# Side-chain substitutions in a minibinder against an Oleiphilus CheW-like domain

A protein surface that mixes hydrocarbon side chains with polar and charged groups poses a problem of balance. A binder gains by shielding the hydrocarbon from water, but it pays for every polar group it buries without a partner. The site considered here is such a surface, formed by the strands, loops and a stretch of helix in a CheW-like domain-containing protein from an unclassified Oleiphilus. All structures and binding outcomes below are computed predictions, and none has been tested by experiment.

Target sequence: MSGEVAHSFEALRNLAKKSAQFAVGLPAQDEAVEYFSGIGFSFAGLQLVAELGTVAELLDVPKYTIIPGVKPWVLGVSNIRGRLIPIIDLARYFGLKTEKARARERRILVVEQGDILSGLMVDSVQGMQHFERSTLKTATTVQIPQSIVSLVDGAFERDERDWLVFDAKRLVSDDQFSRVSLTQN

Starting binder sequence: MSEREELKEKIKKILEIFEPLVESDDMVKNAKSVLINILGGSELIREVVKKEVEEFREEWRKRKRQ

In silico complex, binder last:
């Protein structure tokens, strides 16, 4: 099947509705360069960035206790500073291939939703990334798997590569993650 | 064995795995949310998890009083 579908996302539409800073009159300072800052990471061959403040922590992969008989994307559970945190293989959660050749580069993005913490294992982390917000684009030539498309808020281009803006907070609060009780079909 | 009974036994086994990791009453409350997260949040799962975690909490509290 073709994986060359560029998507116009409801999330991108909502991003356009998120207003910029207030602009007043002579606004060079107010409308000057505003930056998106976030943590760059990769999984399943995708290059992504999560806005600073949506990831509570970045950790090395901790020792975790394997839980038998659970969903295959649940690697286990770890006690991290007095909190039980499930370790989730993010690529498997979305039904994508895990790249084993990069196991030592894997890291955990801890995401908080209310009183729930989730440890999202990703294939690698590229560290802090900074982009001019005005350069956010709503279309990309990157082939985005259907399972992820609703969580991508747009893309920034750097060095002829796109960084997909990934909404980790929406992941943990979206129907795909937390609202299983609603009929999905 | 029914799906409900299979789920109950699975949840009990997971709680046994959680037990040595649990260090506070807050972590017992946390275990409920973790179970729903890793097993899914269907009505059946939520119902069985609620009951089994309450039983686990009572047993855990008894051990802590010792």
């Amino acid at each position: 099947m073709s994986g060359e579908v560029a998507h116009s996302f409801e999330a991108l539409r909502n991003l356009a509705k998120k207003s910029a800073q207030f602009a007043v009159g002579l606004p060079a300072q107010d409308e000057a360069v505003e930056y998106f800052s976030g943590i760059g990471f990769s999984f399943a061959g995708l290059q992504l960035v999560a806005e600073l403040g949506t990831v509570a922590e970045l950790l090395d992969v901790p020792k975790y206790t394997i839980i038998p008989g659970v969903k295959p994307w649940v690697l286990g559970v770890s006690n991290i500073r007095g909190r039980l945190i499930p370790i989730i293989d993010l690529a498997r959660y979305f039904g994508l291939k895990t790249e084993k050749a990069r196991a030592r580069e894997r890291r955990i993005l801890v995401v908080e939703q209310g009183d729930i913490l989730s440890g999202l294992m990703v294939d690698s982390v590229q560290g802090m990334q900074h982009f001019e917000r005005s350069t956010l684009k709503t279309a990309t030539t990157v082939q985005i798997p259907q399972s992820i498309v609703s969580l991508v808020d747009g893309a920034f281009e750097r060095d002829e590569r796109d960084w997909l803006v990934f909404d980790a907070k929406r992941l943990v609060s979206d129907d795909q993650f937390s609202r299983v009780s609603l009929t999905q079909n | 064995m029914s799906e409900r009974e299979e789920l109950k036994e699975k949840i009990k086994k997971i709680l046994e795995i959680f037990e040595p990791l649990v260090e506070s009453d807050d972590m017992v409350k946390n275990a409920k949310s973790v179970l729903i997260n890793i097993l899914g949040g269907s009505e059946l799962i939520r119902e069985v998890v609620k009951k089994e975690v309450e039983e686990f909490r009572e047993e855990w509290r008894k051990r802590k009083r010792q």

The 66-residue binder meets the target with its first two helices and the loop between them. From helix 1, K10, I14, I17, F18 and L21 lie across a region that includes target I67, P68, G69, V77 and L84. Binder E23, in the loop, hydrogen-bonds to target N79. From helix 2, M27, N30, S33, V34, N37 and I38 run from target G82 and L84 toward P86, I116 and F177.

Every substitution is in the binder. Each candidate is made from, and compared with, the parent sequence, meaning the best design up to that point.

## M27Q, G40A and S42A

Together, M27Q, G40A and S42A are predicted to be a setback. In helix 2, M27 rests against target N79, G82 and L84. Glutamine hydrogen-bonds to N79 and the G82 backbone but gives up the contact with L84, as does binder L21. Of the loop residues, A40 only grazes target S178, R179 and V180, and A42 makes no lasting contact. The new hydrogen bonds may not repay the lost nonpolar cover, although the three substitutions cannot be separated. The parent sequence is kept.

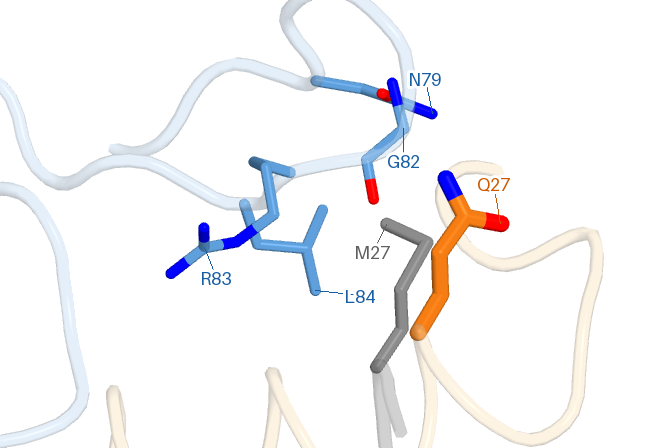
Close-up of M27Q with target N79, G82, R83 and L84, showing the old side chain in gray, the new one in orange and target residues in blue. In every panel, a dashed line is a polar contact in that particular model; the text goes by what most predictions agree on, which may be fewer bonds.

## A31E

If the binder is given A31E, it is expected to bind the target less well. This helix 2 position only brushes target L84 with either side chain, and elsewhere binder I17 loses its contact with target T65. These small changes explain little, though a carboxylate may be costly so near a leucine. A31 stays.

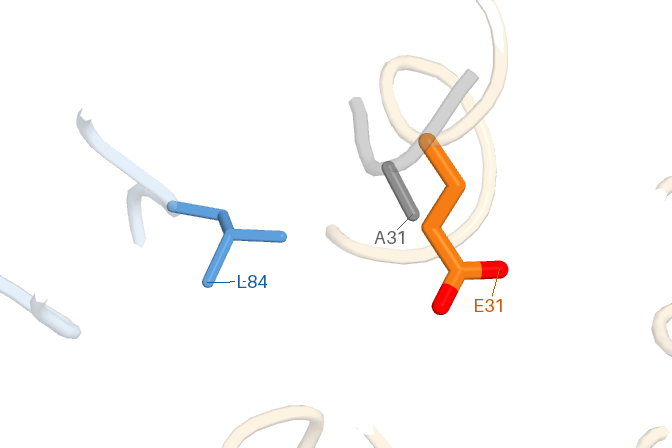
Close-up of A31E with target L84.

## N30Q

With N30Q, the modelled association with the target seems to improve. In helix 2, N30 lies against target L84 and hydrogen-bonds to its backbone. Glutamine keeps both interactions, adds a hydrogen bond to the target G82 backbone and settles against R83. Its extra methylene probably lets the same amide reach further along this edge of the site. Binder I38 also gains contact with target I67, while binder S33 leaves target I116. N30Q is carried forward.

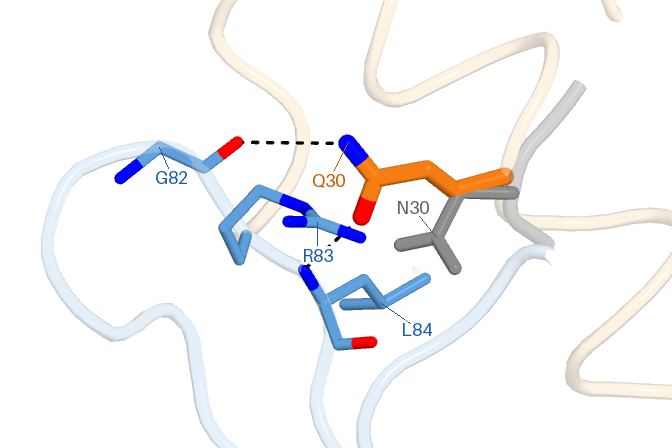
Close-up of N30Q with target G82, R83 and L84.

## I38K

Predicted binding strength for the I38K variant is far lower than for the parent sequence. I38, late in helix 2, sits against target I67, V70 and V74. The lysine variant yields no reliable bound structure, so its contacts are unknown. A likely cause is that these hydrocarbon side chains offer nothing to compensate a buried charge. I38 is retained.

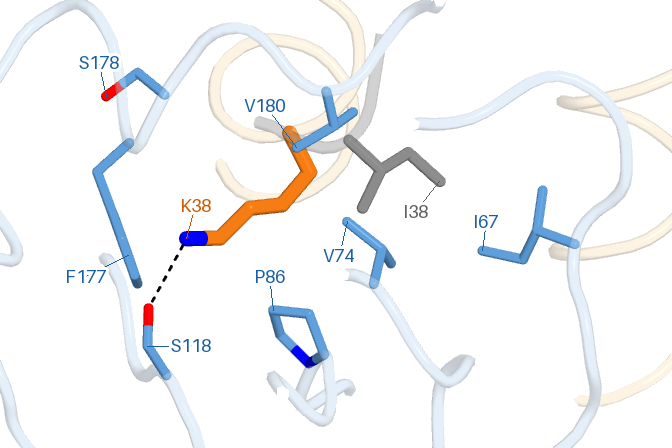
Close-up of I38K with target residues including I67, V74, P86 and F177.

## I38A

Taken on its own, I38A is predicted to disfavor binding. Alanine still touches target V70 and V74, and its backbone hydrogen-bonds to that of target K71, but it no longer reaches I67. Binder L39 picks up target V70 and binder S33 regains target I116, while binder Q30 loses its bond to target G82. The penalty is milder than with lysine, suggesting that underfilling this patch costs less than charging it. The parent sequence stands.

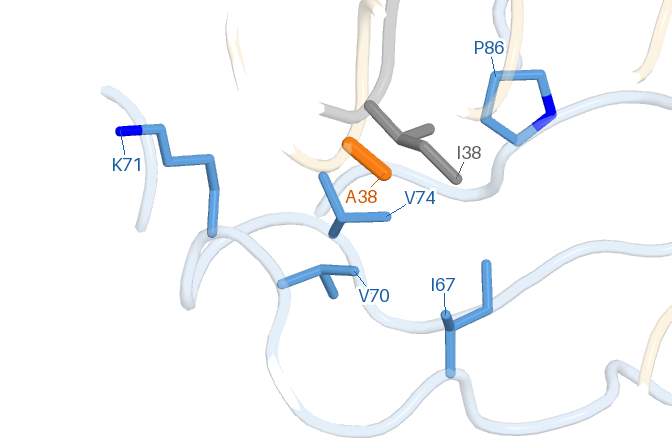
Close-up of I38A with target I67, V70, K71, V74 and P86.

## N37I

N37I is likely an improvement in predicted binding. In the parent sequence, N37 of helix 2 hydrogen-bonds to target Q113, bonds through its backbone to target K71 and leans on I116. Isoleucine exchanges these for contact with target P86 and F177, whose rings plausibly suit a branched hydrocarbon better than an amide. Binder I17 moves from target T65 to I67, and binder S33 meets target I116. Binder Q30 loses its contacts with target G82 and R83, so the advance comes despite a loss of hydrogen bonds. N37I joins N30Q in the parent sequence.

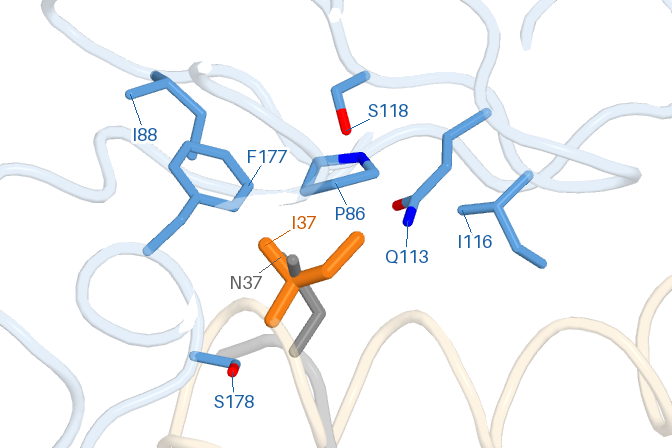
Close-up of N37I with target residues including P86, Q113, I116 and F177.

## E6L

If the binder is given E6L, it is expected to bind the target much as before. Neither side chain at this early helix 1 position makes lasting contact with the target, so the added hydrocarbon has no target surface to cover. Binder Q30 regains target R83 and binder S33 loses target I116, with no evident net effect. E6L is not adopted.

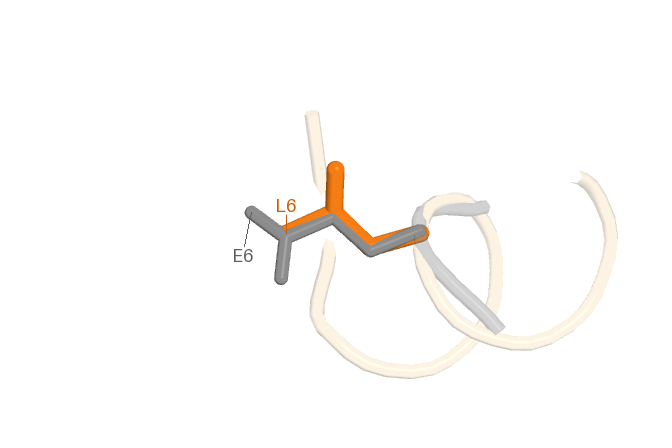
Close-up of E6L, with no target residue near enough to be drawn.

## S42E

With S42E, the modelled association seems to deteriorate sharply. S42, in the loop after helix 2, has no lasting target contact, and glutamate only skims target R179. The binder nevertheless shifts on the target. Binder I17 loses target I67 and P68, binder F18 gains target T65 and replaces L21 in the backbone hydrogen bond to target N79, and binder D26 approaches the like charge of target D115. The shift may account for the loss, but the local contacts do not explain why it occurs. The parent sequence is unchanged.

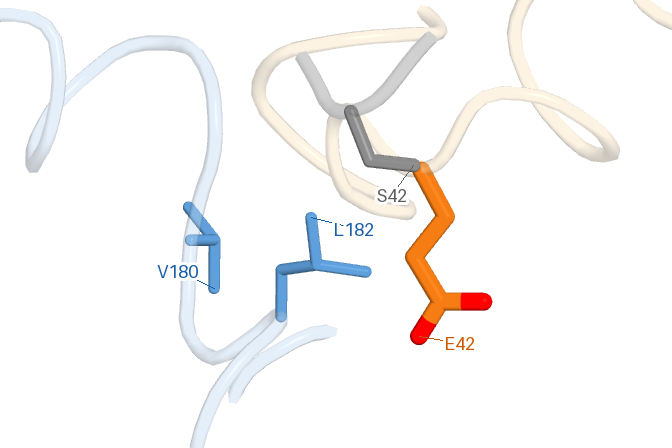
Close-up of S42E with target V180 and L182.

## I37S

Computed binding strength for the I37S variant is lower than for the parent sequence. Where isoleucine lies against target P86 and F177, serine makes only glancing contact with K71, P86 and I116. Small gains elsewhere, such as binder I38 touching target I67, do not compensate. With both asparagine and serine trailing isoleucine, position 37 appears to need nonpolar bulk. I37 stays.

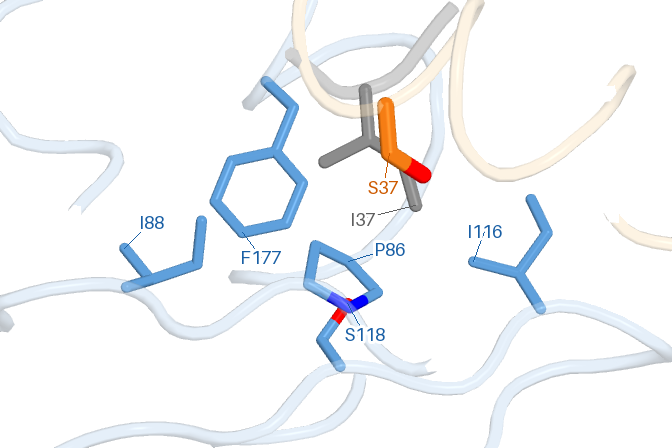
Close-up of I37S with target P86, I88, I116, S118 and F177.

## L21Y

By itself, L21Y is predicted to disfavor binding strongly. L21, at the end of helix 1, touches target L84 and hydrogen-bonds through its backbone to target N79. Tyrosine contacts target T65, N79 and L84 and forms a hydrogen bond to T65. However, the bonds to N79 from both its own backbone and binder E23 disappear. The larger ring probably disturbs the geometry that these bonds require. L21 is kept.

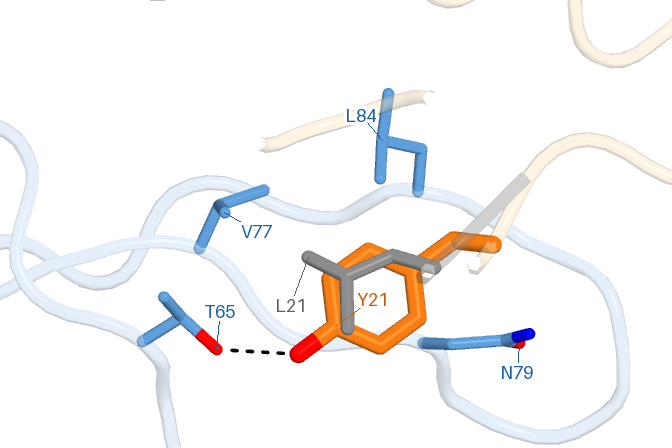
Close-up of L21Y with target T65, V77, N79 and L84.

## I17V, A31G and I38M

The combination of I17V, A31G and I38M is predicted to be a major setback. In helix 1, V17 keeps target I67 but falls short of P68. In helix 2, G31 remains marginal to target L84, while M38 preserves the contacts of isoleucine and adds target I67. Binder S33 even gains a hydrogen bond to target D115. The contacts therefore explain the size of the loss poorly. Glycine may weaken the helix and methionine is more flexible than isoleucine, but no single cause is established. None of the three is carried forward.

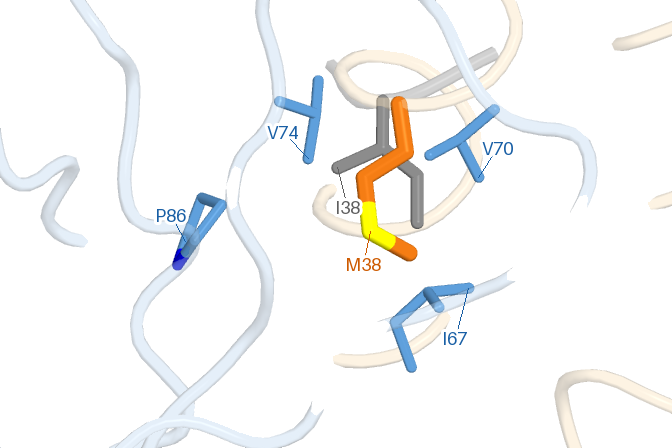
Close-up of I38M with target I67, V70, V74 and P86.

## F18Y

If the binder is given F18Y, it is expected to bind the target far less well. F18, in helix 1, nestles among target I67, V77 and L84. Tyrosine leaves I67 and V77 to lie against N79 and L84, and binder L21 loses its backbone hydrogen bond to N79. The added hydroxyl presumably finds neither room nor a partner among the aliphatic side chains and displaces the ring. F18 remains.

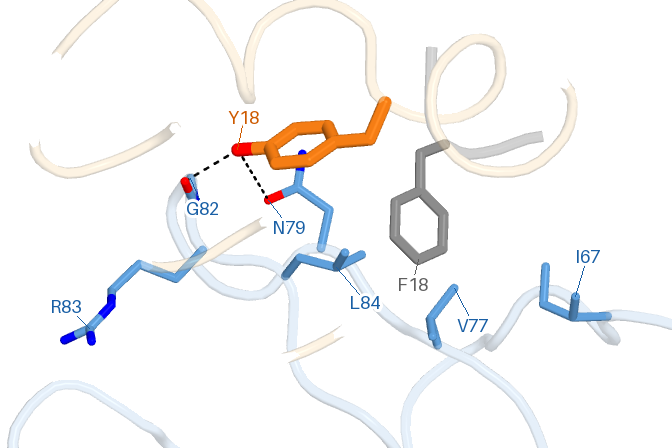
Close-up of F18Y with target residues including I67, V77, N79 and L84.

## I14H, M27F and R46Q

With I14H, M27F and R46Q, the modelled association seems to deteriorate severely. In the parent sequence, I14 of helix 1 covers target I67, M27 lies on target N79, G82 and L84, and R46 of helix 3 makes no lasting contact. No dependable complex emerges for the variant. A polar ring at 14 or a rigid, bulky one at 27 could be responsible, but neither is tested alone. The parent sequence is retained.

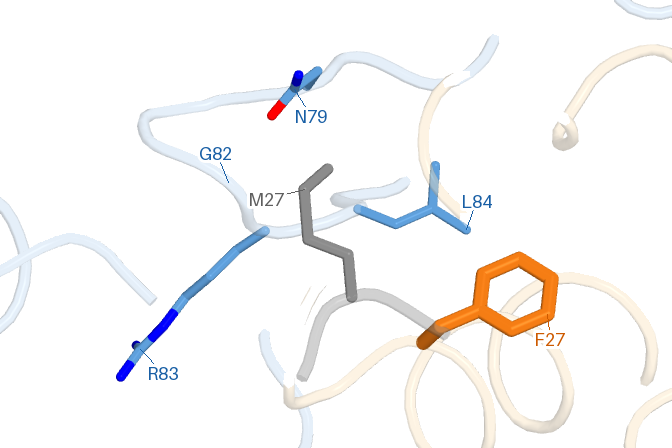
Close-up of M27F with target N79, G82, R83 and L84.

## E23N, Q30F and A31S

Predicted binding strength for the variant with E23N, Q30F and A31S is much lower than for the parent sequence. The shorter N23 only grazes target N79, where E23 forms a hydrogen bond. F30 lies against target R83 and D115, but its ring cannot replace the hydrogen bond from Q30 to the L84 backbone. S31, like alanine, scarcely meets target L84. Losing these polar anchors is a plausible cause, though their shares are unknown. All three substitutions are dropped.

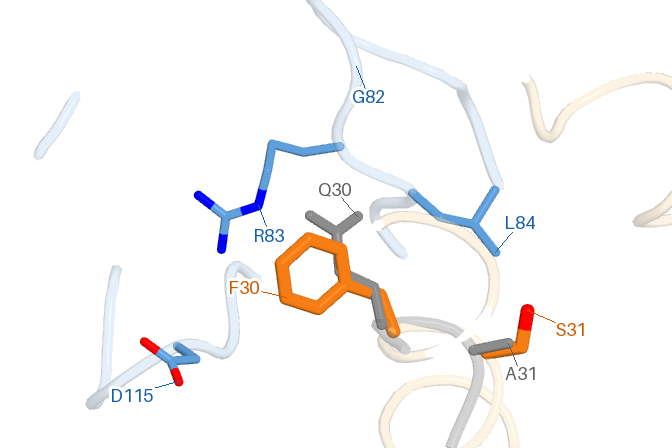
Close-up of Q30F and A31S with target G82, R83, L84 and D115.

## Q30E, S42E and E52Q

Taken together, Q30E, S42E and E52Q are predicted to favor binding. E30 keeps the hydrogen bond to the target L84 backbone, and it also lies against target R83 and forms a salt bridge with it. E42 only brushes target S178, and position 52, in helix 3, has no lasting target contact before or after. The salt bridge is the most plausible source of the gain, but no variant isolates it. S42E alone carries a large predicted penalty, so its effect evidently depends on the accompanying substitutions. All three enter the parent sequence.

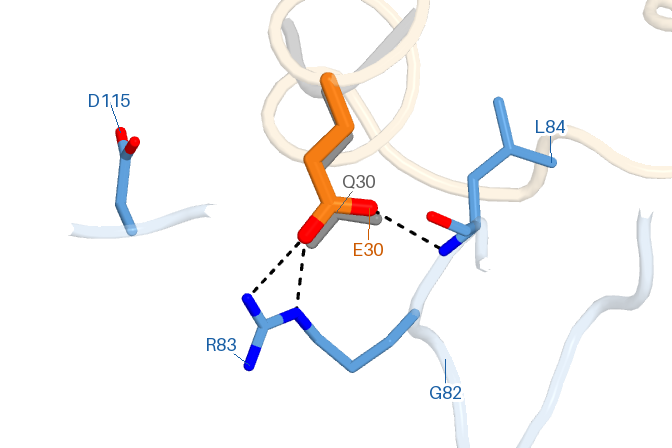
Close-up of Q30E with target G82, R83, L84 and D115.

## F18L, D25E and S33P

As a set, F18L, D25E and S33P are likely a wash for predicted binding. L18 keeps target I67 and V77 but loses L84. In helix 2, position 25 stays clear of the target, and P33 touches target I116 as serine does. Binder L21 gains target V77 and binder E30 gains contact with the L84 residue it already bonds to, while binder I17 loses target I67 and binder V34 loses target P86. Leucine seems an acceptable nonpolar substitute at 18, at least in this combination. The parent sequence is kept.

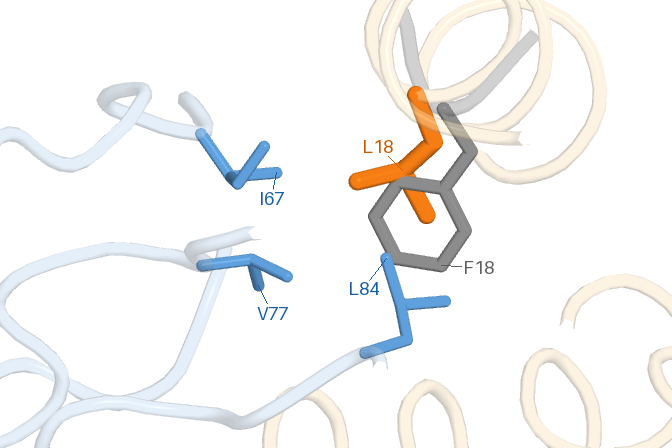
Close-up of F18L with target I67, V77 and L84.

## E19D

If the binder is given E19D, it is expected to bind the target much more weakly. E19, in helix 1, makes no lasting target contact, yet the aspartate variant has no reliable bound structure. Contacts do not explain this. Aspartate favors helices less than glutamate and might unsettle the segment bearing F18 and L21, but that is conjecture. E19 stays.

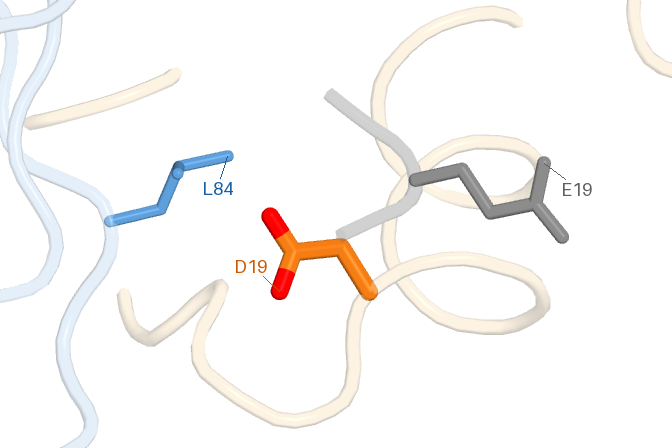
Close-up of E19D laid onto the pose of the parent sequence, with target L84.

## The resulting design

The best design overall is the candidate made with Q30E, S42E and E52Q. It differs from the start by N30E, N37I, S42E and E52Q, is predicted to bind far better, and has a confidently modelled interface.

Final binder sequence: MSEREELKEKIKKILEIFEPLVESDDMVKEAKSVLIIILGGEELIREVVKKQVEEFREEWRKRKRQ

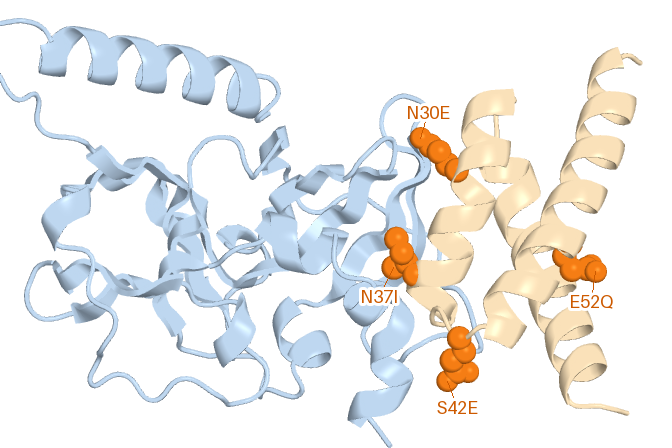
The whole final complex, with the target in pale blue, the binder in pale orange and side chains that differ from the start as orange spheres.

## What this target asks of a binder

The predictions favor a nonpolar center. Binder I14, I17, F18 and L21 cover target I67, P68, V77 and L84, while binder M27, V34, I37 and I38 extend the cover to target P86, F177, V70 and V74. The clearest preferences are for isoleucine over small polar residues at 37, and over lysine or alanine at 38. Position 18 suits phenylalanine and possibly leucine, whereas tyrosine is strongly disfavored at both 18 and 21.

At the rim, the predictions favor well-placed polar groups. Binder K10 bonds to the target G69 backbone, and binder E23 and the L21 backbone both hold target N79. Position 30 suits a long polar side chain that bonds to the target L84 backbone, with glutamate also able to pair with target R83.

The models argue against charge at 31 or 38, and against new hydrogen bonds that come at the cost of existing anchors. Added hydrocarbon away from the site, as at position 6, brings no predicted benefit. Positions with little or no target contact still call for caution, since E19D and S42E each bring a large predicted loss when made alone.